Improving a nanobody against a bacteriocin immunity protein

The target, a bacteriocin immunity protein from Lactobacillaceae: MTFKKPDADWLHDSLSELLSNNIISDTEKSIFVSAKKALEKTKNDRSVVSLLKSQLTPLAINQKLTAVSVQFFNELSQRYIGPTGIGGRDVLFNI

The starting binder, a nanobody: QVKLEESGGGLVQAGRSLRLSCAASEHLDDYDVVGWFRQAPGKERESVAVIFTRSGRTSYADSVKGRFTISRDNAKKTLYLQMNSLKPEDTAVYYCAAISFGPGLSFSWGQGTQVTVSS

Predicted complex (target, then binder):
């Protein structure tokens, strides 16, 4: 499946790869399954990223992310930061 | 690398209060999240209370809701934890933390301050 947007294509490929990996937690698996389904259905990568960050941020703060999910979280944050040092992280986190 | 120094810990009777302070060498707004964590003997470090620096939103562990209040003074680069109605199960080393999400998830920790609550 291709979205003809490099970051949306990356997001879809990354979620697919994470879900093929048996070293993620059940909580992480549920989050990634829902995100992949939403991306395929809506094709709205920014909306899916907003949800992913809101679900992953509590796990990150509580140090509950597995190693592969930390790598994904870091790259997600880099790709969806935006062009300024301030704007890319402010509205995407919700507890 | 930010330096964080906690103070205000000690031995206190159950039902009483303590106020912890954390002095930072950098502005707190340079970080995405600032907060308090604790580690009891034989347990993993857990989050207690955090502030999301941009929105000002706070979040608390269920075990401390209604008893603990996190606050900050940006001009003094200082983070606070007001701990009311203390219980023996609050006994732990309390750590101040500054968290950045980009370019990657990272934590900066203080050395911790001991809080001991006697019954």
């Amino acid at each position: 499946m291709t979205f003809k947007k490099p970051d949306a294509d990356w997001l879809h490929d990354s979620l697919s790869e994470l879900l093929s990996n048996n070293i993620i937690s059940d909580t992480e698996k549920s989050i990634f399954v829902s995100a992949k389904k939403a991306l395929e259905k809506t094709k709205n990568d920014r909306s899916v990223v907003s949800l992913l960050k809101s679900q992953l941020t509590p796990l990150a703060i509580n140090q509950k992310l597995t190693a592969v999910s930390v790598q994904f979280f870091n790259e997600l944050s880099q790709r969806y930061i935006g062009p300024t040092g301030i704007g890319g992280r402010d509205v995407l986190f919700n507890i | 690398q930010v330096k964080l120094e906690e103070s205000g810990g000690g031995l206190v009777q159950a039902g009483r209060s303590l106020r912890l302070s954390c002095a930072a060498s950098e502005h707190l707004d340079d970080y995405d999240v600032v907060g308090w964590f604790r580690q009891a003997p034989g347990k993993e470090r857990e989050s207690v209370a955090v502030i999301f620096t941009r929105s000002g939103r706070t979040s608390y562990a269920d075990s401390v809701k209604g008893r603990f209040t996190i606050s900050r003074d940006n001009a003094k680069k200082t983070l606070y934890l007001q701990m009311n109605s203390l219980k023996p199960e609050d006994t732990a080393v309390y750590y101040c933390a500054a968290i950045s999400f980009g370019p990657g998830l990272s934590f900066s920790w203080g050395q911790g301050t001991q809080v001991t609550v006697s019954s």

The site is largely helical. Target I61 lies among binder V33, F37, F52, I99, F101 and F107, and target T57, A60, F73, F93 and I95 extend this mostly nonpolar surface. Target N62, N74 and Q78 form hydrogen bonds with the binder, while target R89 and D90 form salt bridges. The nanobody uses its framework and all three binding loops, CDR1, CDR2 and CDR3. Numbering is sequential along each chain.

Every complex here is a computed model, and every outcome is a prediction drawn from those models rather than a measurement. Each variant is made from and compared with the working design, the best so far, which at first is the starting nanobody.

Problem. What does F101E, in CDR3, do to predicted binding?

Solution. Computed binding goes down sharply. The phenylalanine lies against target T57, I61, F73 and F93, whereas the glutamate variant has no reliable placement. The likely cause is that a ring suited to nonpolar surroundings gives way to a charge that is costly to take out of water.

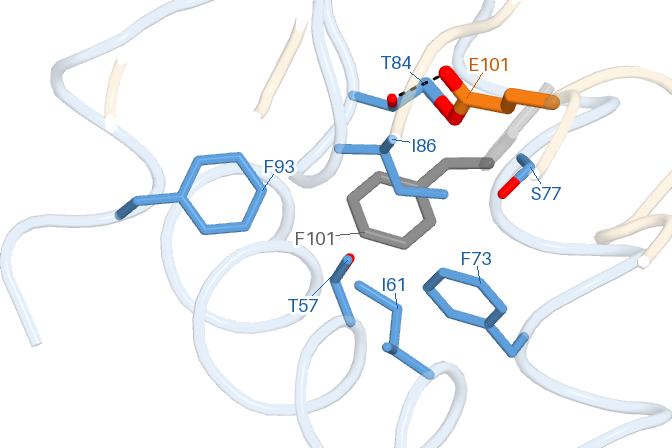
F101E with target T57, I61, F73 and F93, showing the old side chain in gray, the new one in orange and target residues in blue. In every panel, a dashed line is a polar contact in that particular model; the text goes by what most predictions agree on, which may be fewer bonds.

Problem. How do P103S and F107S, both in CDR3, fare together?

Solution. The variant is a far poorer predicted binder, and its position on the target is uncertain. In the working design, the P103 backbone hydrogen-bonds to target Q78, and F107 rests on target I61 and Q63. Serines may both loosen the loop and uncover nonpolar surface, but their effects cannot be separated.

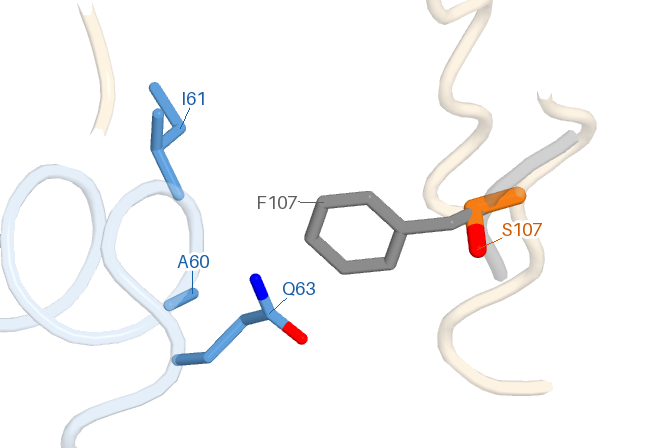
F107S, overlaid on the earlier pose, with target A60, I61 and Q63.

Problem. What follows from I99R in CDR3?

Solution. A large drop in computed binding follows. Binder I99 is part of the cluster around target I61, and with arginine no dependable complex emerges. A long, charged side chain probably fits badly among these hydrophobic neighbors.

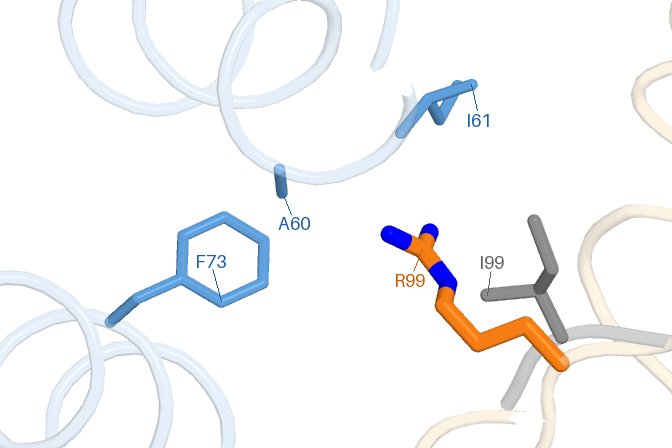
I99R, overlaid on the earlier pose, with target A60, I61 and F73.

Problem. How does S59L, in CDR2, compare?

Solution. Predicted binding is about the same, so serine stays. S59 touches target I95, but leucine, although more hydrophobic, finds no lasting partner. Elsewhere, binder V50 gains contact with target I61 and binder D32 loses its salt bridge to target R89, changes that may offset each other.

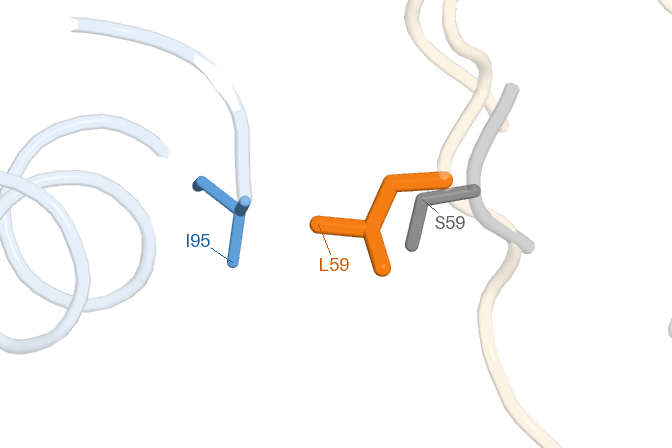
S59L with target I95.

Problem. What happens when CDR3 takes both G102Y and L105R?

Solution. Computed binding falls steeply, leaving no trustworthy pose. Beforehand, G102 has no stable target contact, while L105 sits against target A60 and hydrogen-bonds through its backbone to target N74. Arginine could spoil that nonpolar contact, or tyrosine could strain the loop; this pair does not distinguish them.

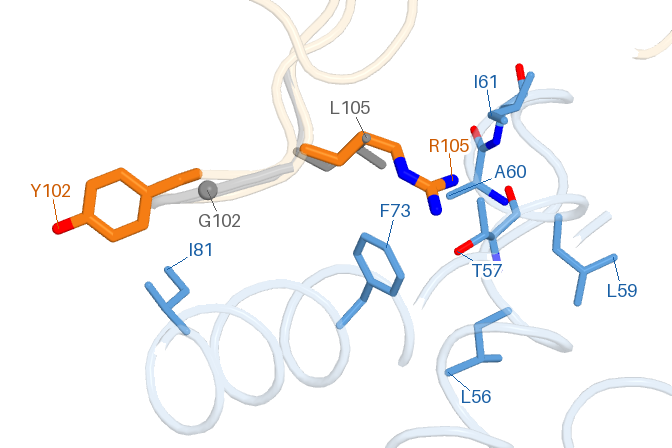
L105R and G102Y, overlaid on the earlier pose, with target T57, A60, I61 and F73.

Problem. What is the effect of R54Y in CDR2 with F107W in CDR3?

Solution. This is a much poorer predicted binder, with no settled placement. R54 lies close to the like charge of target R89 but forms a salt bridge with target D90, which tyrosine cannot do. Tryptophan may also be too bulky where F107 meets target I61 and Q63. Either substitution could be responsible.

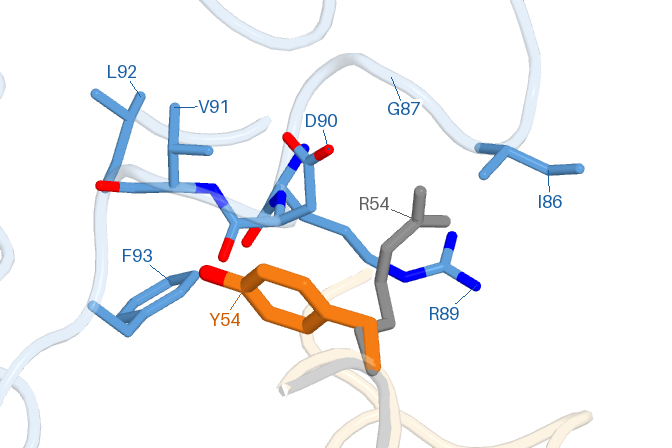
R54Y, overlaid on the earlier pose, with target R89, D90 and F93.

Problem. How does a variant with S59D in CDR2 and F101A in CDR3 perform?

Solution. Its computed binding is far lower, and its contacts cannot be read with confidence. Alanine lacks the ring that spans target T57, I61, F73 and F93, and aspartate puts a charge where serine meets target I95. Loss of the ring would fit the F101E result, though aspartate may contribute.

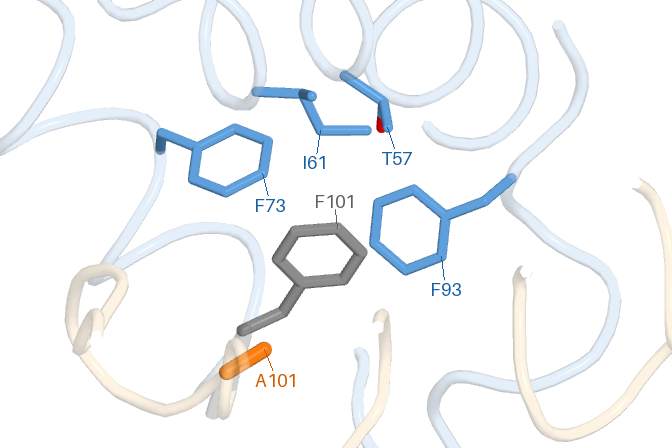
F101A, overlaid on the earlier pose, with target T57, I61, F73 and F93.

Problem. The working design is still the starting nanobody. What does G104P in CDR3 do?

Solution. Computed binding goes up, and this variant becomes the working design. Proline, like glycine, only grazes target N74, but neighboring binder P103 now rests against that residue. The benefit may therefore come from loop shape, since proline restricts a backbone that glycine leaves flexible.

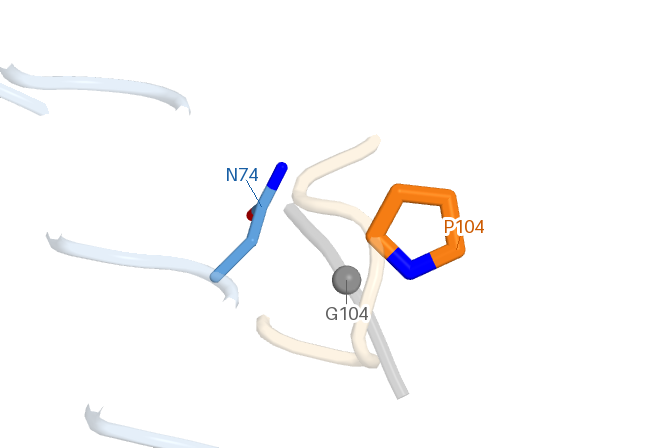
G104P with target N74.

Problem. What if the same position changes again, by P104Q?

Solution. Predicted binding holds level, and proline stays. Glutamine makes fuller contact with target N74, while binder P103 trades its contact there for a backbone hydrogen bond to target Q78. Binder F101 also gains contact with target I61. These gains may merely balance the loss of proline's rigidity.

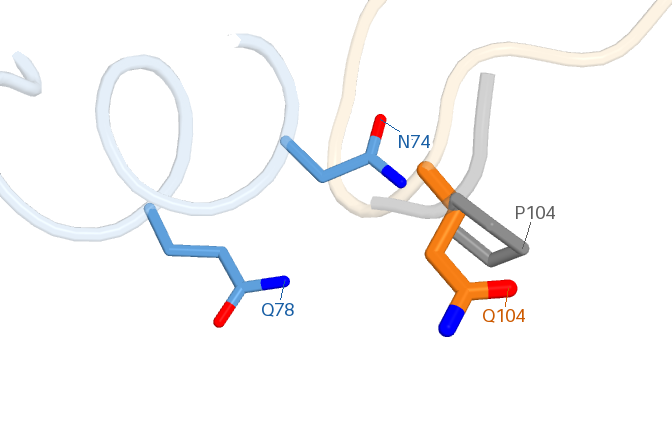
P104Q with target N74 and Q78.

Problem. How does F52Y in CDR2 fare alongside P104V in CDR3?

Solution. The pair makes a better predicted binder, and both are carried forward. Y52 keeps the ring's contacts with target I61 and I95 but loses target T57. V104 settles against target N74, and binder F101 and P103 change contacts just as they do with P104Q. Since those changes bring no gain there, contacts alone do not explain this one, and neither substitution can take sole credit.

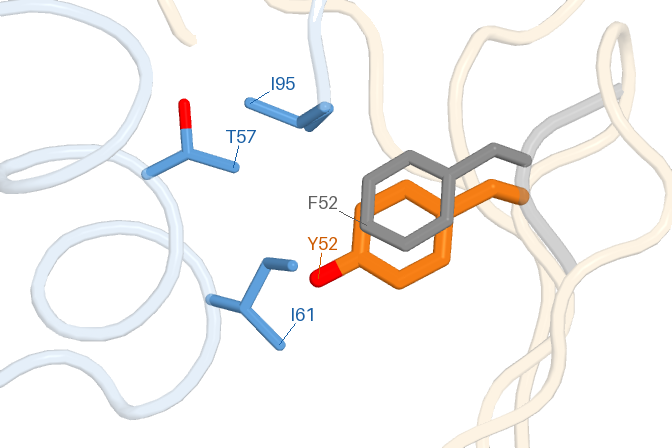
F52Y with target T57, I61 and I95.

Problem. On this working design, what comes of V33L in CDR1 with F101E in CDR3?

Solution. Computed binding goes far down, and no convincing complex forms. In the working design, V33 touches target I61, and F101 covers target T57, I61, F73 and I95. Glutamate is the likelier culprit given its earlier effect alone, although the larger leucine could add crowding.

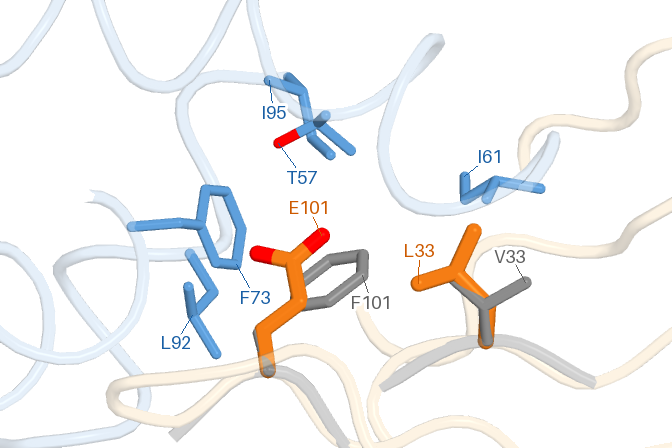
F101E and V33L, overlaid on the earlier pose, with target T57, I61, F73 and I95.

Problem. What about D29E in CDR1 with F101S in CDR3?

Solution. The result is a far poorer predicted binder whose pose is unresolved. Before the change, D29 hydrogen-bonds to target R89 through its backbone, which glutamate could in principle also do. Serine, however, cannot cover the nonpolar patch under F101. That suggests losing the ring is costly even without a new charge there, though D29E is not cleared.

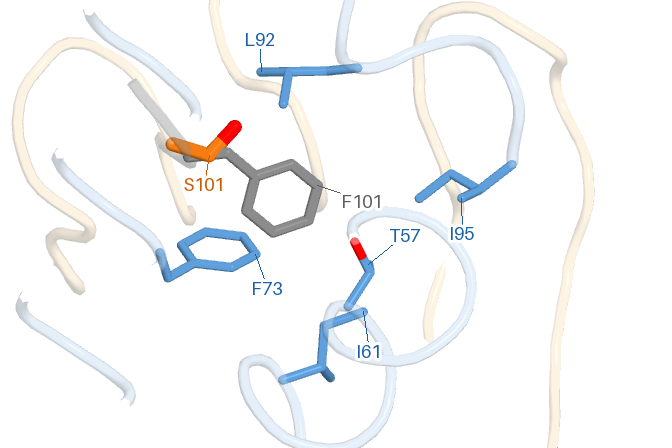
F101S, overlaid on the earlier pose, with target T57, I61, F73 and I95.

Problem. What does D29Y in CDR1 do alone?

Solution. It leaves computed binding essentially unchanged and is not kept. The backbone hydrogen bond to target R89 disappears and tyrosine makes no persistent contact, while binder Y52 gains contact with target T57. The bond from position 29 seems dispensable.

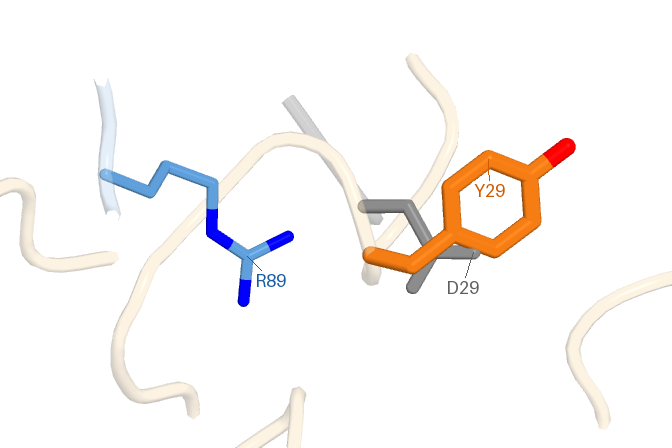
D29Y with target R89.

Problem. How does G102Y in CDR3 fare by itself?

Solution. Computed binding goes up, and Y102 joins the working design. Glycine only brushes target S77, whereas tyrosine lies against both target S77 and R89. Binder R54 also regains its contact and salt bridge with target D90. A broad ring with a polar tip plausibly suits these polar neighbors. The earlier loss with G102Y and L105R now points toward L105R, although positions 52 and 104 have changed in between.

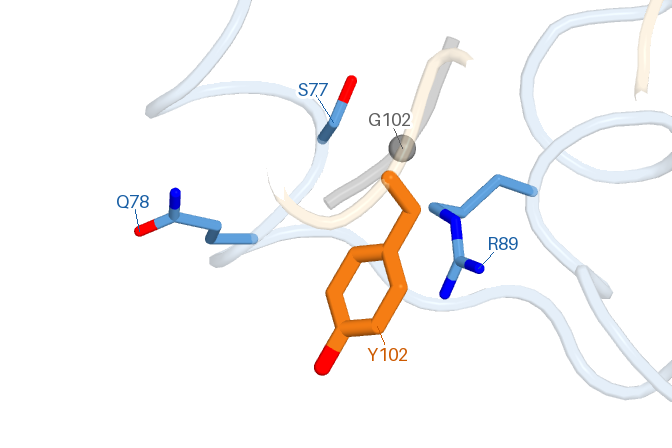
G102Y with target S77, Q78 and R89.

Problem. What results from R54P and S55N together in CDR2?

Solution. There is little change in predicted binding, so neither is adopted. Proline gives up the salt bridge to target D90 and touches target R89, which binder Y102 no longer contacts. N55 loses serine's faint contact with target I95. The salt bridge appears replaceable, at least in this combination.

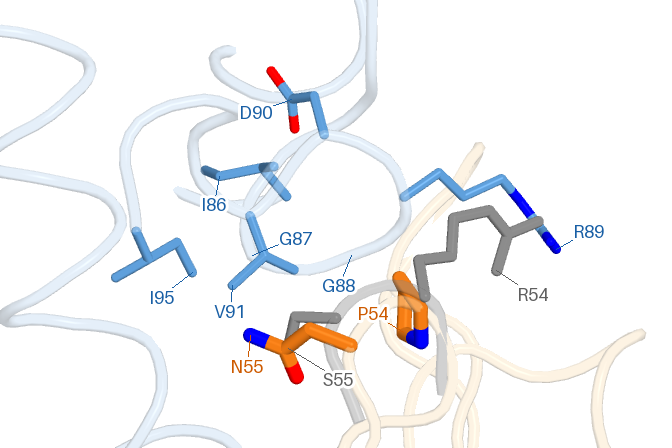
R54P and S55N with target R89, D90 and I95.

Problem. How does P103N in CDR3 compare with the working design?

Solution. It is a poorer predicted binder, so proline remains. Asparagine keeps the backbone hydrogen bond to target Q78 and adds one from its side chain, but binder Y102 loses contact with target R89. Proline may hold the loop in a useful shape, and a hydrogen bond that competes with water need not repay that loss.

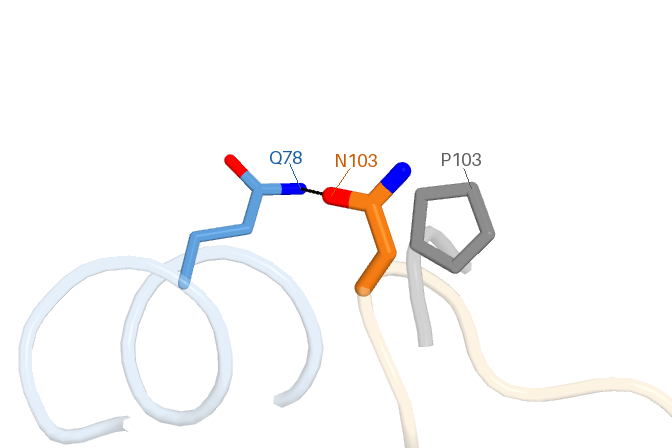
P103N with target Q78.

Problem. What does V104Q in CDR3 change?

Solution. Computed binding stays about level, and valine is retained. Glutamine lies against target N74 as valine does, although binder R54 packs less closely with target D90 and binder Y102 loses target R89. Because that Y102 contact can go without evident cost, its loss probably does not explain P103N by itself.

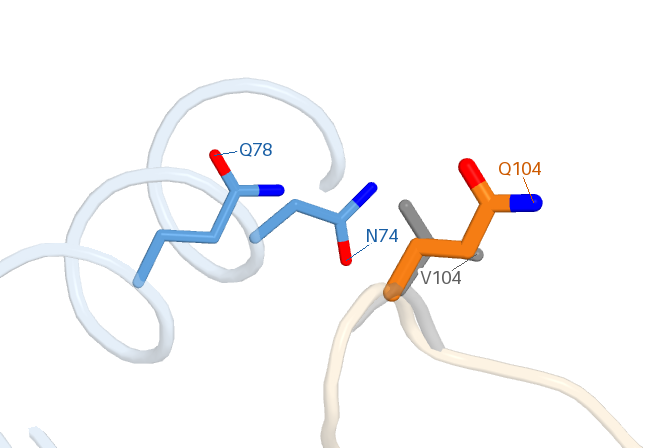
V104Q with target N74 and Q78.

Problem. What is the effect of V104T at the same position?

Solution. The variant is a comparable predicted binder, and the working design stands. Threonine has valine's branched shape with a hydroxyl in place of a methyl group, and it keeps the contact with target N74. This spot seems to accept polar and nonpolar side chains alike.

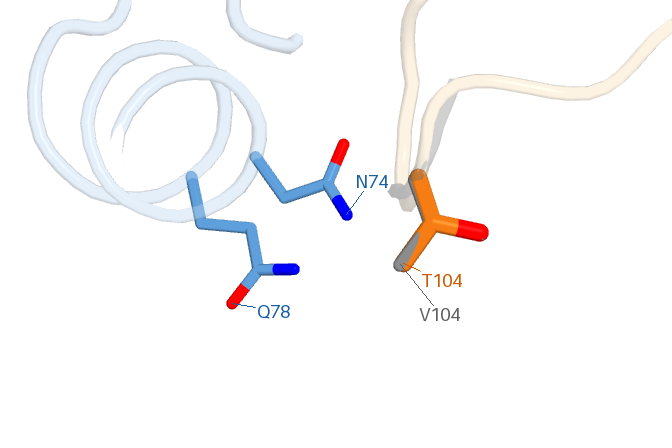
V104T with target N74 and Q78.

The best design overall carries F52Y, G102Y and G104V relative to the start. It is a far better predicted binder than the starting nanobody, and its interface is modeled with confidence.

Its sequence: QVKLEESGGGLVQAGRSLRLSCAASEHLDDYDVVGWFRQAPGKERESVAVIYTRSGRTSYADSVKGRFTISRDNAKKTLYLQMNSLKPEDTAVYYCAAISFYPVLSFSWGQGTQVTVSS

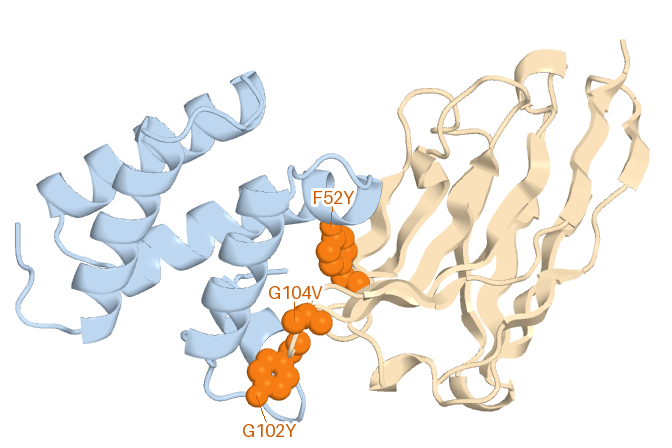
The final complex, with the target in pale blue, the binder in pale orange and the side chains that differ from the start as orange spheres.

For this target, the predictions favor a nonpolar core. Binder V33, Y52, I99 and F107 surround target I61, binder F101 covers target T57, F73 and I95, and binder L105 meets target A60 and F73. Phenylalanine at 101 and isoleucine at 99 have the most direct support, since a charged replacement at either sharply lowers computed binding by itself. The case for keeping L105 and F107 rests on paired substitutions.

Around that core, the predictions favor tyrosine at binder position 102, against target S77 and R89, and proline at 103, with its backbone bonded to target Q78. At 104, beside target N74, valine, threonine and glutamine serve about equally, and glycine appears less suitable. Binder positions 29, 54, 55 and 59 tolerate some change. The final model also links binder E44, S47 and R54 to target K64, N62 and D90 respectively, though the first two links are untested. The predictions argue against putting charges in the core, shrinking its aromatic side chains, or trading P103 for an extra hydrogen bond.